Engineer: The surface our antibody Fv covers runs from a strand, across a helix and a loop, to the start of another helix. It belongs to a DUF4258 domain-containing protein from Burkholderiaceae.

The target sequence is MTTNRDWEALIHKIAQGGGRVEFTDHAWKQMDARDISSSMAMDTLRNGRIIRPPQVNDATGETKCRMEHYCAGEEVRVVVAVTGTGANTAVVITAFTTSE

The starting binder is VH: DVQLQESGPSLVKPSQTLSLTCSVTGDEITIFSLSWIRKFPGNRLEYMGYVSGGDYKFYNPSLKSRISITRDTSKNQYYLDLNSVTTEDTATYYCANLLNFYWGQGTLVTVSA VL: DIVLTQSPATLSVTPGNSVSLSCRASQSIHKDVHWYQQKSHESPRLLIKAASERHSGIPSRFSGSGSGTDFTLSINSVETEDFGMYFCQQQYRRYFTFGGGTKLEIK

Structure prediction before any mutation:
């Protein structure tokens, strides 16, 4: 059973140098619009927590995780996808701040 | 591991197009983003532009419309074209994934008659 | 455009002494500055990410500080292998830029 803590540890490892992080074009556009820097997003992936259960797509093997971290005076949230528990690449789908 | 390697001619004549290739090994480039950077003889670095995994492109305004960055996902390669070069374009050219701090080895291109 | 101004342009130092290199941003960029070392005929080597986080494998004599507009790279007890170019680089906006560089040379 893969727990929130297991997914969190995987994403931390990838973002801290154990893998590669990429951003979708959608993520870049949303970050520009919301004034969220790439460093804020990366800090969230390195040091953030997963509070909500990840969304696993059994057909594709993709798991979407929502990472949360207080960064630069804001609560930053990053939606990131990985393919399985052995992934070495994490793809940022979007990022946003606490606007509920 | 991911490796980047630049290739292309080391000598280009003024007014010609400088064309370089960046080959990626160790991963597929379908989500990979790549930047081109050059280092002038005086050791100044210049960010030239990038292409994203979704084929979104951004170019340094100082290079105006004479730069083109493209890719071929079937060959796992990126391309830099710089039109109408002058001796001022003599530099070492690097391809890089700056988010993940991967750099190629660089290739020196000299523009002279 | 976010302009990064590095100073001094050249810094002559005797090995064993300590130095500080400055990078000033034209607007606040929070901590979105990276520091690179580049020796002759080599690719840039990452030293410090996000203003103060030392990259894996970088000797502890390298440290970074600052936020907002003023950033500093410090090298305690410079060693002979430390001579070369040093660049700051910002990633606050998608149009990434580099500082003009500081050349660290033997006195």
């Amino acid at each position: 059973m893969t727990t929130n803590r297991d997914w969190e540890a995987l994403i931390h490892k990838i973002a801290q140098g154990g893998g590669r992080v990429e951003f979708t074009d959608h993520a870049w556009k949303q970050m520009d619009a919301r004034d969220i820097s790439s460093s804020m997003a990366m800090d969230t992936l390195r040091n953030g927590r997963i509070i909500r259960p990840p969304q696993v797509n059994d057909a594709t093997g993709e798991t979407k995780c929502r990472m949360e971290h207080y960064c630069a005076g804001e609560e930053v949230r990053v939606v990131v996808a990985v393919t399985g528990t052995g992934a070495n690449t994490a793809v940022v789908i979007t990022a946003f701040t606490t606007s509920e | 591991d991911v490796q980047l390697q630049e290739s292309g001619p080391s000598l280009v004549k003024p007014s010609q197009t400088l064309s370089l290739t960046c080959s990626v090994t160790g991963d597929e480039i379908t989500i990979f983003s790549l930047s081109w950077i050059r280092k002038f003889p005086g050791n100044r670095l210049e960010y030239m532009g990038y292409v994203s995994g979704g084929d979104y492109k951004f170019y340094n305004p100082s290079l105006k419309s004479r730069i083109s960055i493209t890719r071929d996902t079937s060959k796992n390669q990126y391309y830099l074209d710089l039109n109408s070069v002058t001796t001022e374009d003599t530099a070492t050219y690097y391809c890089a994934n700056l988010l993940n701090f991967y750099w190629g080895q660089g290739t020196l291109v000299t523009v002279s008659a | 455009d976010i302009v990064l101004t590095q100073s001094p342009a050249t810094l002559s130092v005797t090995p064993g002494n300590s130095v500080s290199l400055s990078c000033r941003a034209s607007q606040s960029i929070h901590k979105d500055v990276h520091w690179y070392q580049q020796k002759s005929h080599e690719s840039p080597r990452l030293l410090i990410k996000a203003a103060s986080e030392r990259h894996s494998g970088i000797p502890s004599r390298f440290s970074g500080s600052g936020s907002g507009t003023d950033f500093t790279l410090s090298i305690n007890s410079v060693e002979t292998e430390d001579f070369g170019m040093y660049f700051c680089q910002q990633q606050y906006r998608r149009y990434f830029t580099f500082g003009g560089g500081t050349k660290l040379e033997i006195k």

What holds them together?

Analyst: All structures and binding effects here are computed, not measured at the bench. Numbering is sequential along each chain; binder residues carry HC or LC for heavy or light chain, and unprefixed residues are the target's. The heavy chain reads the strand from R20 to F23 and reaches D25 and W28 in the helix. The light chain meets W28, D32, D35 and S37 to S39. Each mutant is compared with the template, the best design so far.

Engineer: What happens to binding with HC F32L + LC D32R?

Analyst: It is predicted to deteriorate sharply. HC F32 lies against the target's R20 and LC D32 against S39, but the mutant has no reliable pose. Losing an aromatic face beside arginine could hurt, as could a long cation beside S39.

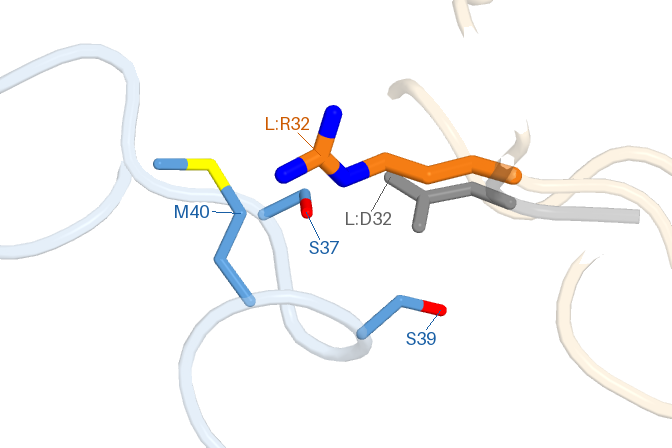
LC D32R, overlaid on the template's pose near S37, S39 and M40, with the old side chain gray, the new one orange and target residues blue. Dashes in these pictures mark polar contacts in a single prediction; the text follows the consensus of the predictions, so the two can differ.

Engineer: How would you classify HC I31R + HC S33N + LC H34R?

Analyst: Greatly decreased binding, by prediction. HC I31 rests on E22, HC S33 hydrogen-bonds to it through backbone and side chain, and LC H34 has no steady target contact. The mutant cannot be placed with confidence; larger side chains may crowd the E22 site.

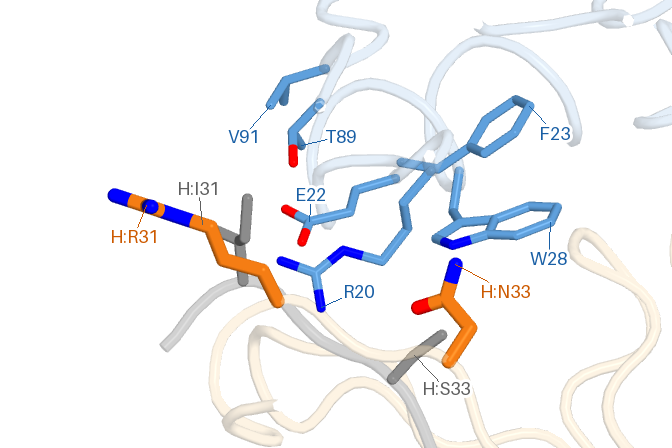
HC I31R + HC S33N, with the target's R20, E22, F23 and W28.

Engineer: Is binding preserved with HC N97R + HC N100F + HC Y102S?

Analyst: No, predicted binding falls steeply. HC N97 hydrogen-bonds to E22, HC N100 to the V21 backbone, and HC Y102 grazes R20. No dependable pose emerges. Phenylalanine cannot replace an amide's hydrogen bond, which may be part of the cause.

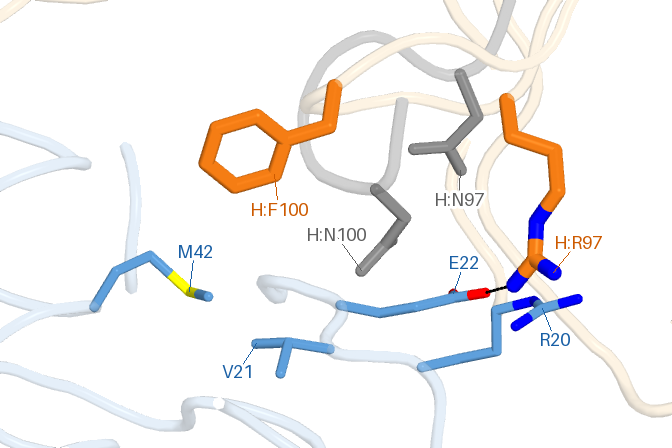
HC N97R + HC N100F, with the target's R20, V21 and E22.

Engineer: What does HC G54D + LC Y92H do?

Analyst: Binding probably improves greatly, and this becomes the template. HC G54 hardly reaches D25, whereas aspartate packs against T24 and hydrogen-bonds to the D25 backbone. LC H92 rests on S37 as tyrosine did.

The pose also shifts. HC I31 gains a backbone hydrogen bond to R20, LC H30 meets S37, and LC E53 forms a salt bridge with R46. The HC D27 bridge to R20 and the HC S52 bond to D25 disappear. Neither substitution can be credited alone.

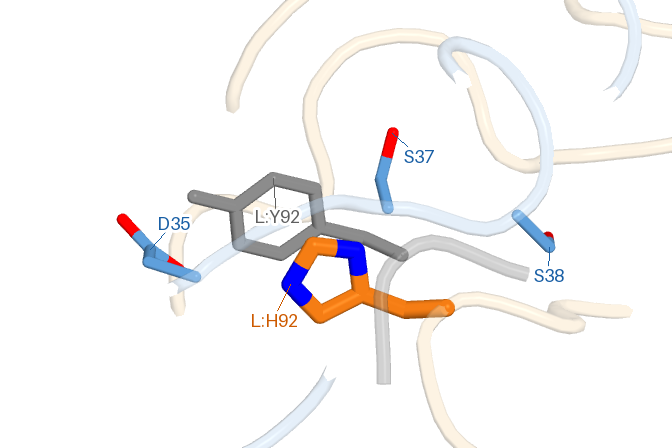
LC Y92H, with the target's D35, S37 and S38.

Engineer: Where does HC S33G + HC Y102R + LC D32T fall?

Analyst: Computed binding is much decreased, with no trustworthy pose. In the template, HC S33 bonds to E22, HC Y102 packs against R20, and LC D32 hydrogen-bonds to S39. Removing the serine hydroxyl, putting arginine beside R20 and removing the carboxylate are all plausible costs.

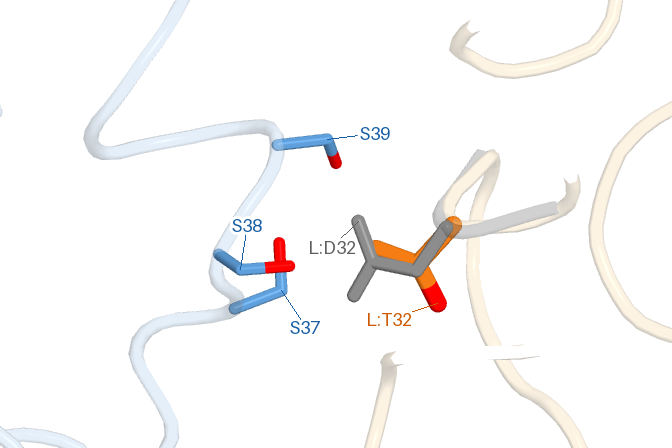
LC D32T, overlaid on the template's pose beside S37, S38 and S39.

Engineer: Does binding survive HC S33M + HC N97Q + HC N100T?

Analyst: No, it is expected to be far weaker. These positions supply hydrogen bonds to E22 and the V21 backbone, and the mutant finds no convincing pose. Glutamine and threonine are still polar, so precise reach may matter, though methionine alone could be responsible.

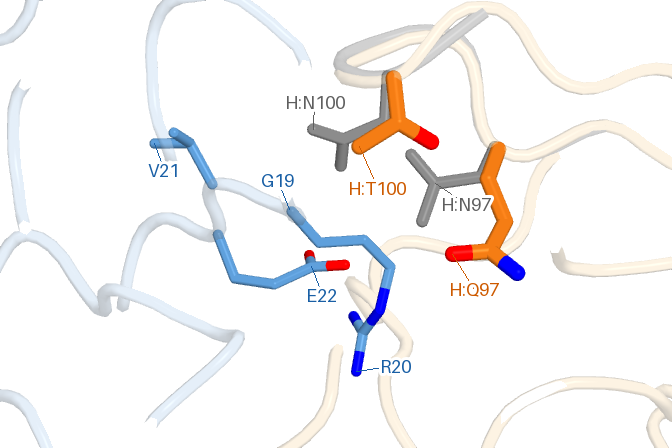
HC N97Q + HC N100T, overlaid on the template's pose near R20, V21 and E22.

Engineer: What happens with HC S33D + HC L99P + LC D32R?

Analyst: Binding probably deteriorates badly, and the pose is again unresolved. Aspartate would put a negative charge beside E22, proline could distort the loop where HC L99 packs against F23 and W28, and arginine replaces the acid that bonds to S39.

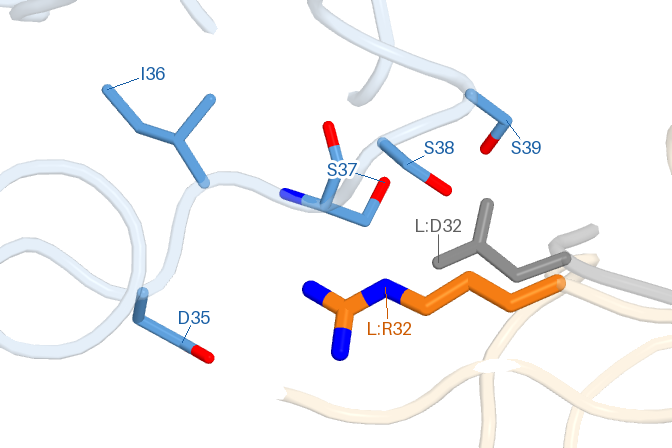
LC D32R, overlaid on the template's pose along D35 to S39.

Engineer: How do you classify HC I31T?

Analyst: Predicted binding is increased, making this the template. Threonine keeps the backbone bond to R20, adds a side-chain hydrogen bond to it, and packs against V91 instead of E22. HC D27 regains its R20 salt bridge, and HC N100 gains a bond to E22. A small branched residue with a hydroxyl seems to suit this partly polar spot.

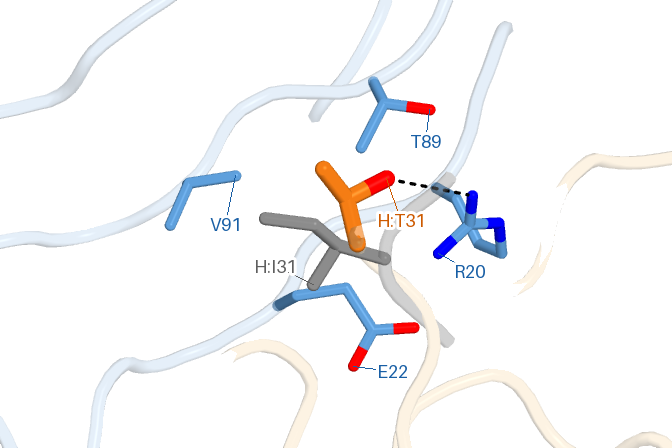
HC I31T, with the target's R20, E22, T89 and V91.

Engineer: Is binding preserved with HC Y50F + LC R94L?

Analyst: No, it is reduced in the prediction. HC position 50 only brushes W28 either way. LC R94 forms a salt bridge with D25 and lies against W28 and the like-charged K29; leucine keeps only W28. LC D32 also trades a hydrogen bond to S39 for one to S37. Losing a polar partner for D25 may contribute, but the substitutions are not separated.

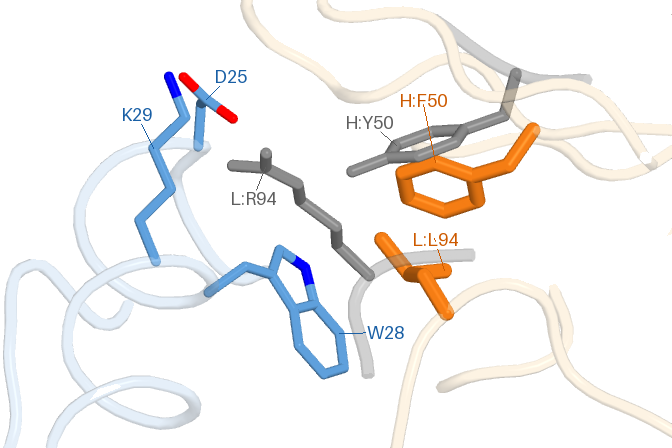
HC Y50F + LC R94L, with the target's D25, W28 and K29.

Engineer: What comes of HC F32L + HC L99K + LC R93Y?

Analyst: Binding probably deteriorates severely, with no credible pose. The mutant removes the ring against R20, brings a charge to the hydrophobic F23 and W28 patch, and gives up LC R93's salt bridge to the target's D32. Any of these could contribute.

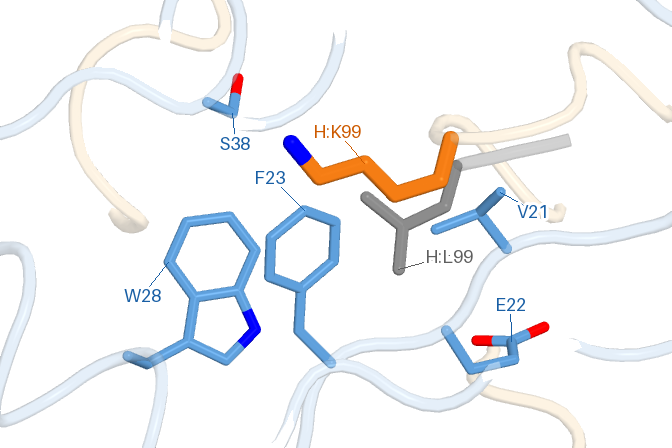
HC L99K, with the target's E22, F23, W28 and S38.

Engineer: Which class does HC T31Q + HC L99Y belong in?

Analyst: Strongly decreased, as modelled. Glutamine keeps the V91 contact but loses threonine's hydrogen bonding to R20, although the HC E28 backbone picks up that residue. Tyrosine still packs against F23 and W28 and adds a hydrogen bond to W28. LC D32 loses its bond to the S38 backbone, and LC R93 its packing on the target's D32. The larger side chains may unsettle the fit.

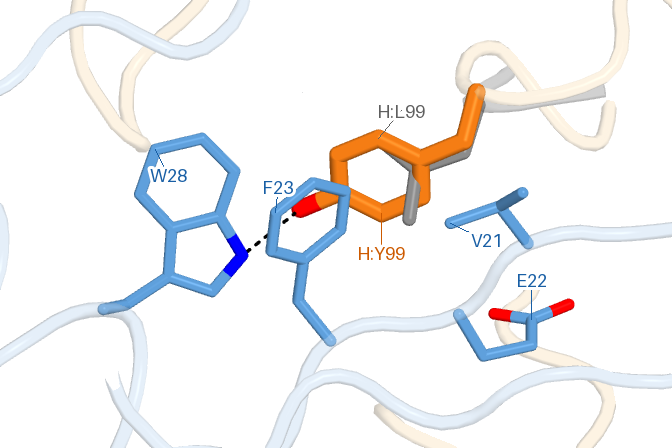
HC L99Y, with the target's V21, E22, F23 and W28.

Engineer: Does binding hold with HC G53V + HC Y56F + LC R94Q?

Analyst: It is predicted to be preserved and improved, so this becomes the template. Valine packs against E22, T24 and V91, where glycine had no steady contact. HC F56 rests on D25 as tyrosine did. LC Q94 keeps W28, replaces the D25 salt bridge with a hydrogen bond, and removes the positive charge near K29. HC D27 also gains a bond to N88. Added packing and less repulsion could both help.

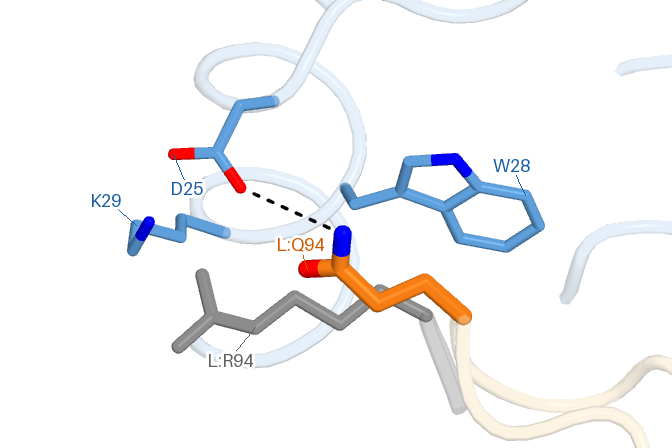
LC R94Q, with the target's D25, W28 and K29.

Engineer: What happens with HC Y50L?

Analyst: Binding probably stays level, and the template stands. HC Y50 now hydrogen-bonds to W28, while leucine makes no lasting target contact. The LC Q94 bond to D25 goes too, so neither bond appears essential here.

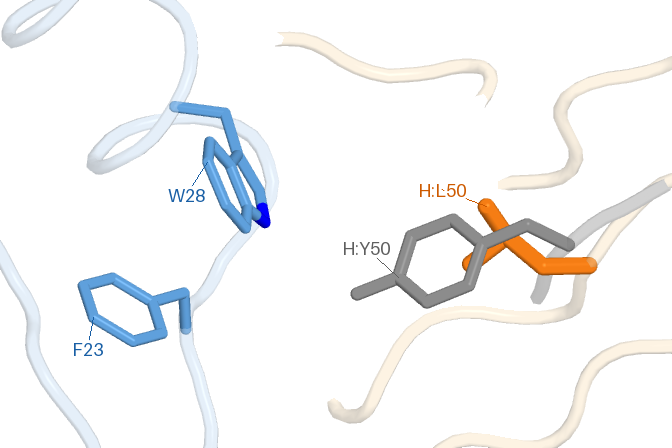
HC Y50L, with the target's F23 and W28.

Engineer: How would you class LC H30K?

Analyst: Essentially unchanged in predicted binding, so histidine stays. Lysine keeps the S37 packing and adds a salt bridge to D35 and a hydrogen bond to its backbone. Those contacts do not explain the flat result; perhaps water competes for them.

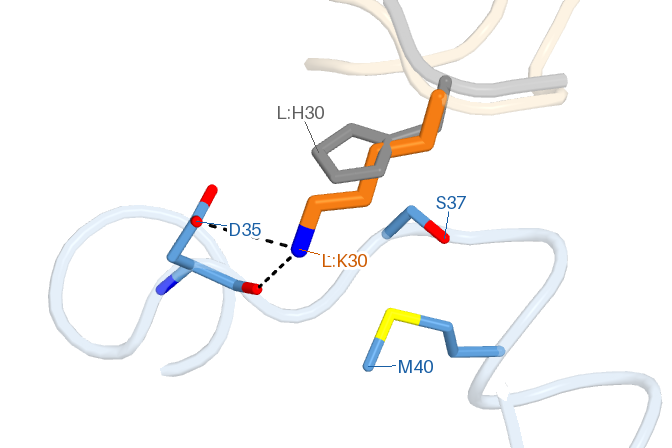
LC H30K, with the target's D35, S37 and M40.

Engineer: Is binding preserved with HC V53S?

Analyst: Yes, it is expected to be essentially preserved, and the template keeps valine. Serine retains E22, gives up T24 and V91, and hydrogen-bonds to the F23 backbone. HC D27 loses its bond to N88, and HC T31 its side-chain bond to R20. The new polar contact may offset these losses.

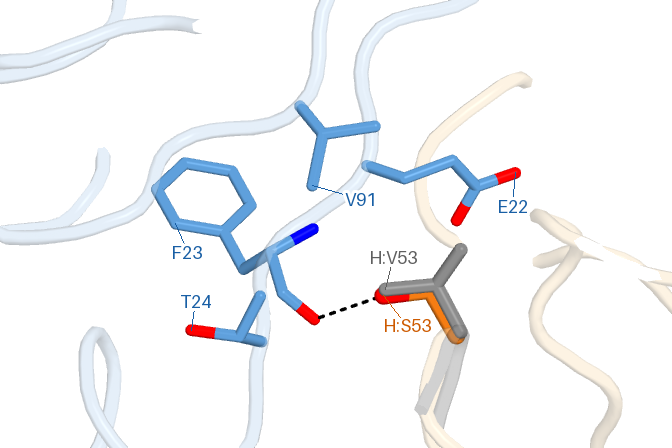
HC V53S, with the target's E22, F23, T24 and V91.

Engineer: What does HC S52T + LC R93M do?

Analyst: Binding probably stays about level, leaving the template in place. HC position 52 remains at the fringe of F23 and D25, with threonine also grazing W28. Methionine packs against the target's D32 without arginine's salt bridge. HC Y50 gains packing on W28, while LC D32 loses contacts with S38 and LC Q94 its bond to D25. The bridge looks dispensable in this combination.

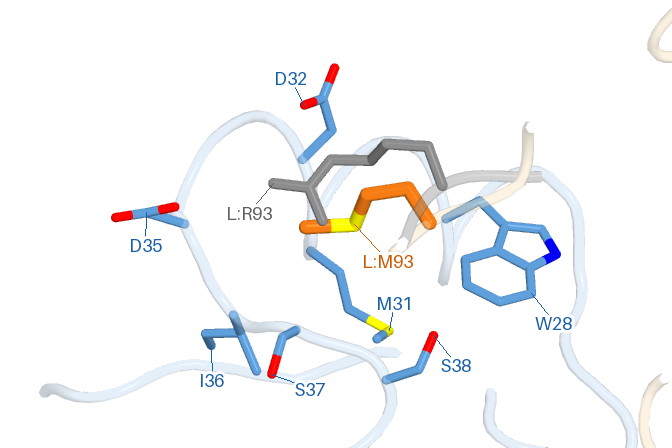
LC R93M, with the target's W28, M31, D32 and D35.

Engineer: Which design is best overall?

Analyst: The one carrying HC I31T + HC G53V + HC G54D + HC Y56F + LC Y92H + LC R94Q. Its predicted binding is far better than at the start, and its interface is modelled with confidence.

Its sequence is VH: DVQLQESGPSLVKPSQTLSLTCSVTGDEITTFSLSWIRKFPGNRLEYMGYVSVDDFKFYNPSLKSRISITRDTSKNQYYLDLNSVTTEDTATYYCANLLNFYWGQGTLVTVSA VL: DIVLTQSPATLSVTPGNSVSLSCRASQSIHKDVHWYQQKSHESPRLLIKAASERHSGIPSRFSGSGSGTDFTLSINSVETEDFGMYFCQQQHRQYFTFGGGTKLEIK

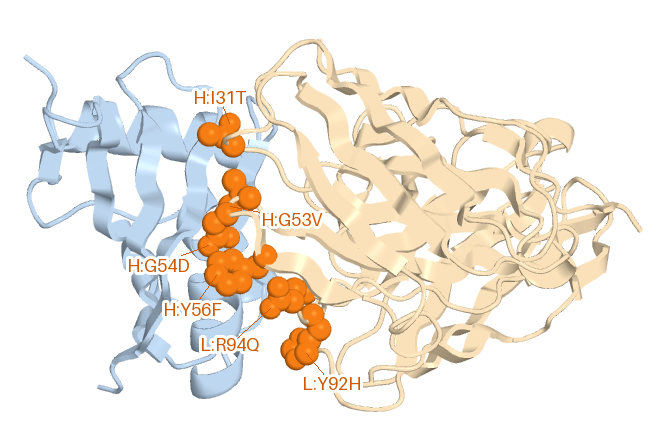
The final complex, with the target pale blue, the binder pale orange and side chains that differ from the start as orange spheres.

Engineer: So what does this target want from a binder?

Analyst: The predictions favor short hydrogen-bonding side chains along R20 to E22: HC T31, HC S33, HC N97 and HC N100, with HC D27 and the rings of HC F32 and HC Y102 meeting R20. They favor HC L99 against F23 and W28, HC D54 at the D25 backbone, LC D32 at S38 and S39, and neutral, polar LC Q94 near D25 and K29. Only HC T31 shows its benefit in isolation; the other preferences are inferred from contacts and combined substitutions.

There is latitude at HC 50, HC 52, HC 53, LC 30 and LC 93, where the alternatives described leave predicted binding level. The changes to avoid are long side chains at HC 31 and replacements of HC F32, HC S33, HC N97, HC L99, HC N100, HC Y102 or LC D32, since every combination containing one is predicted to bind far worse.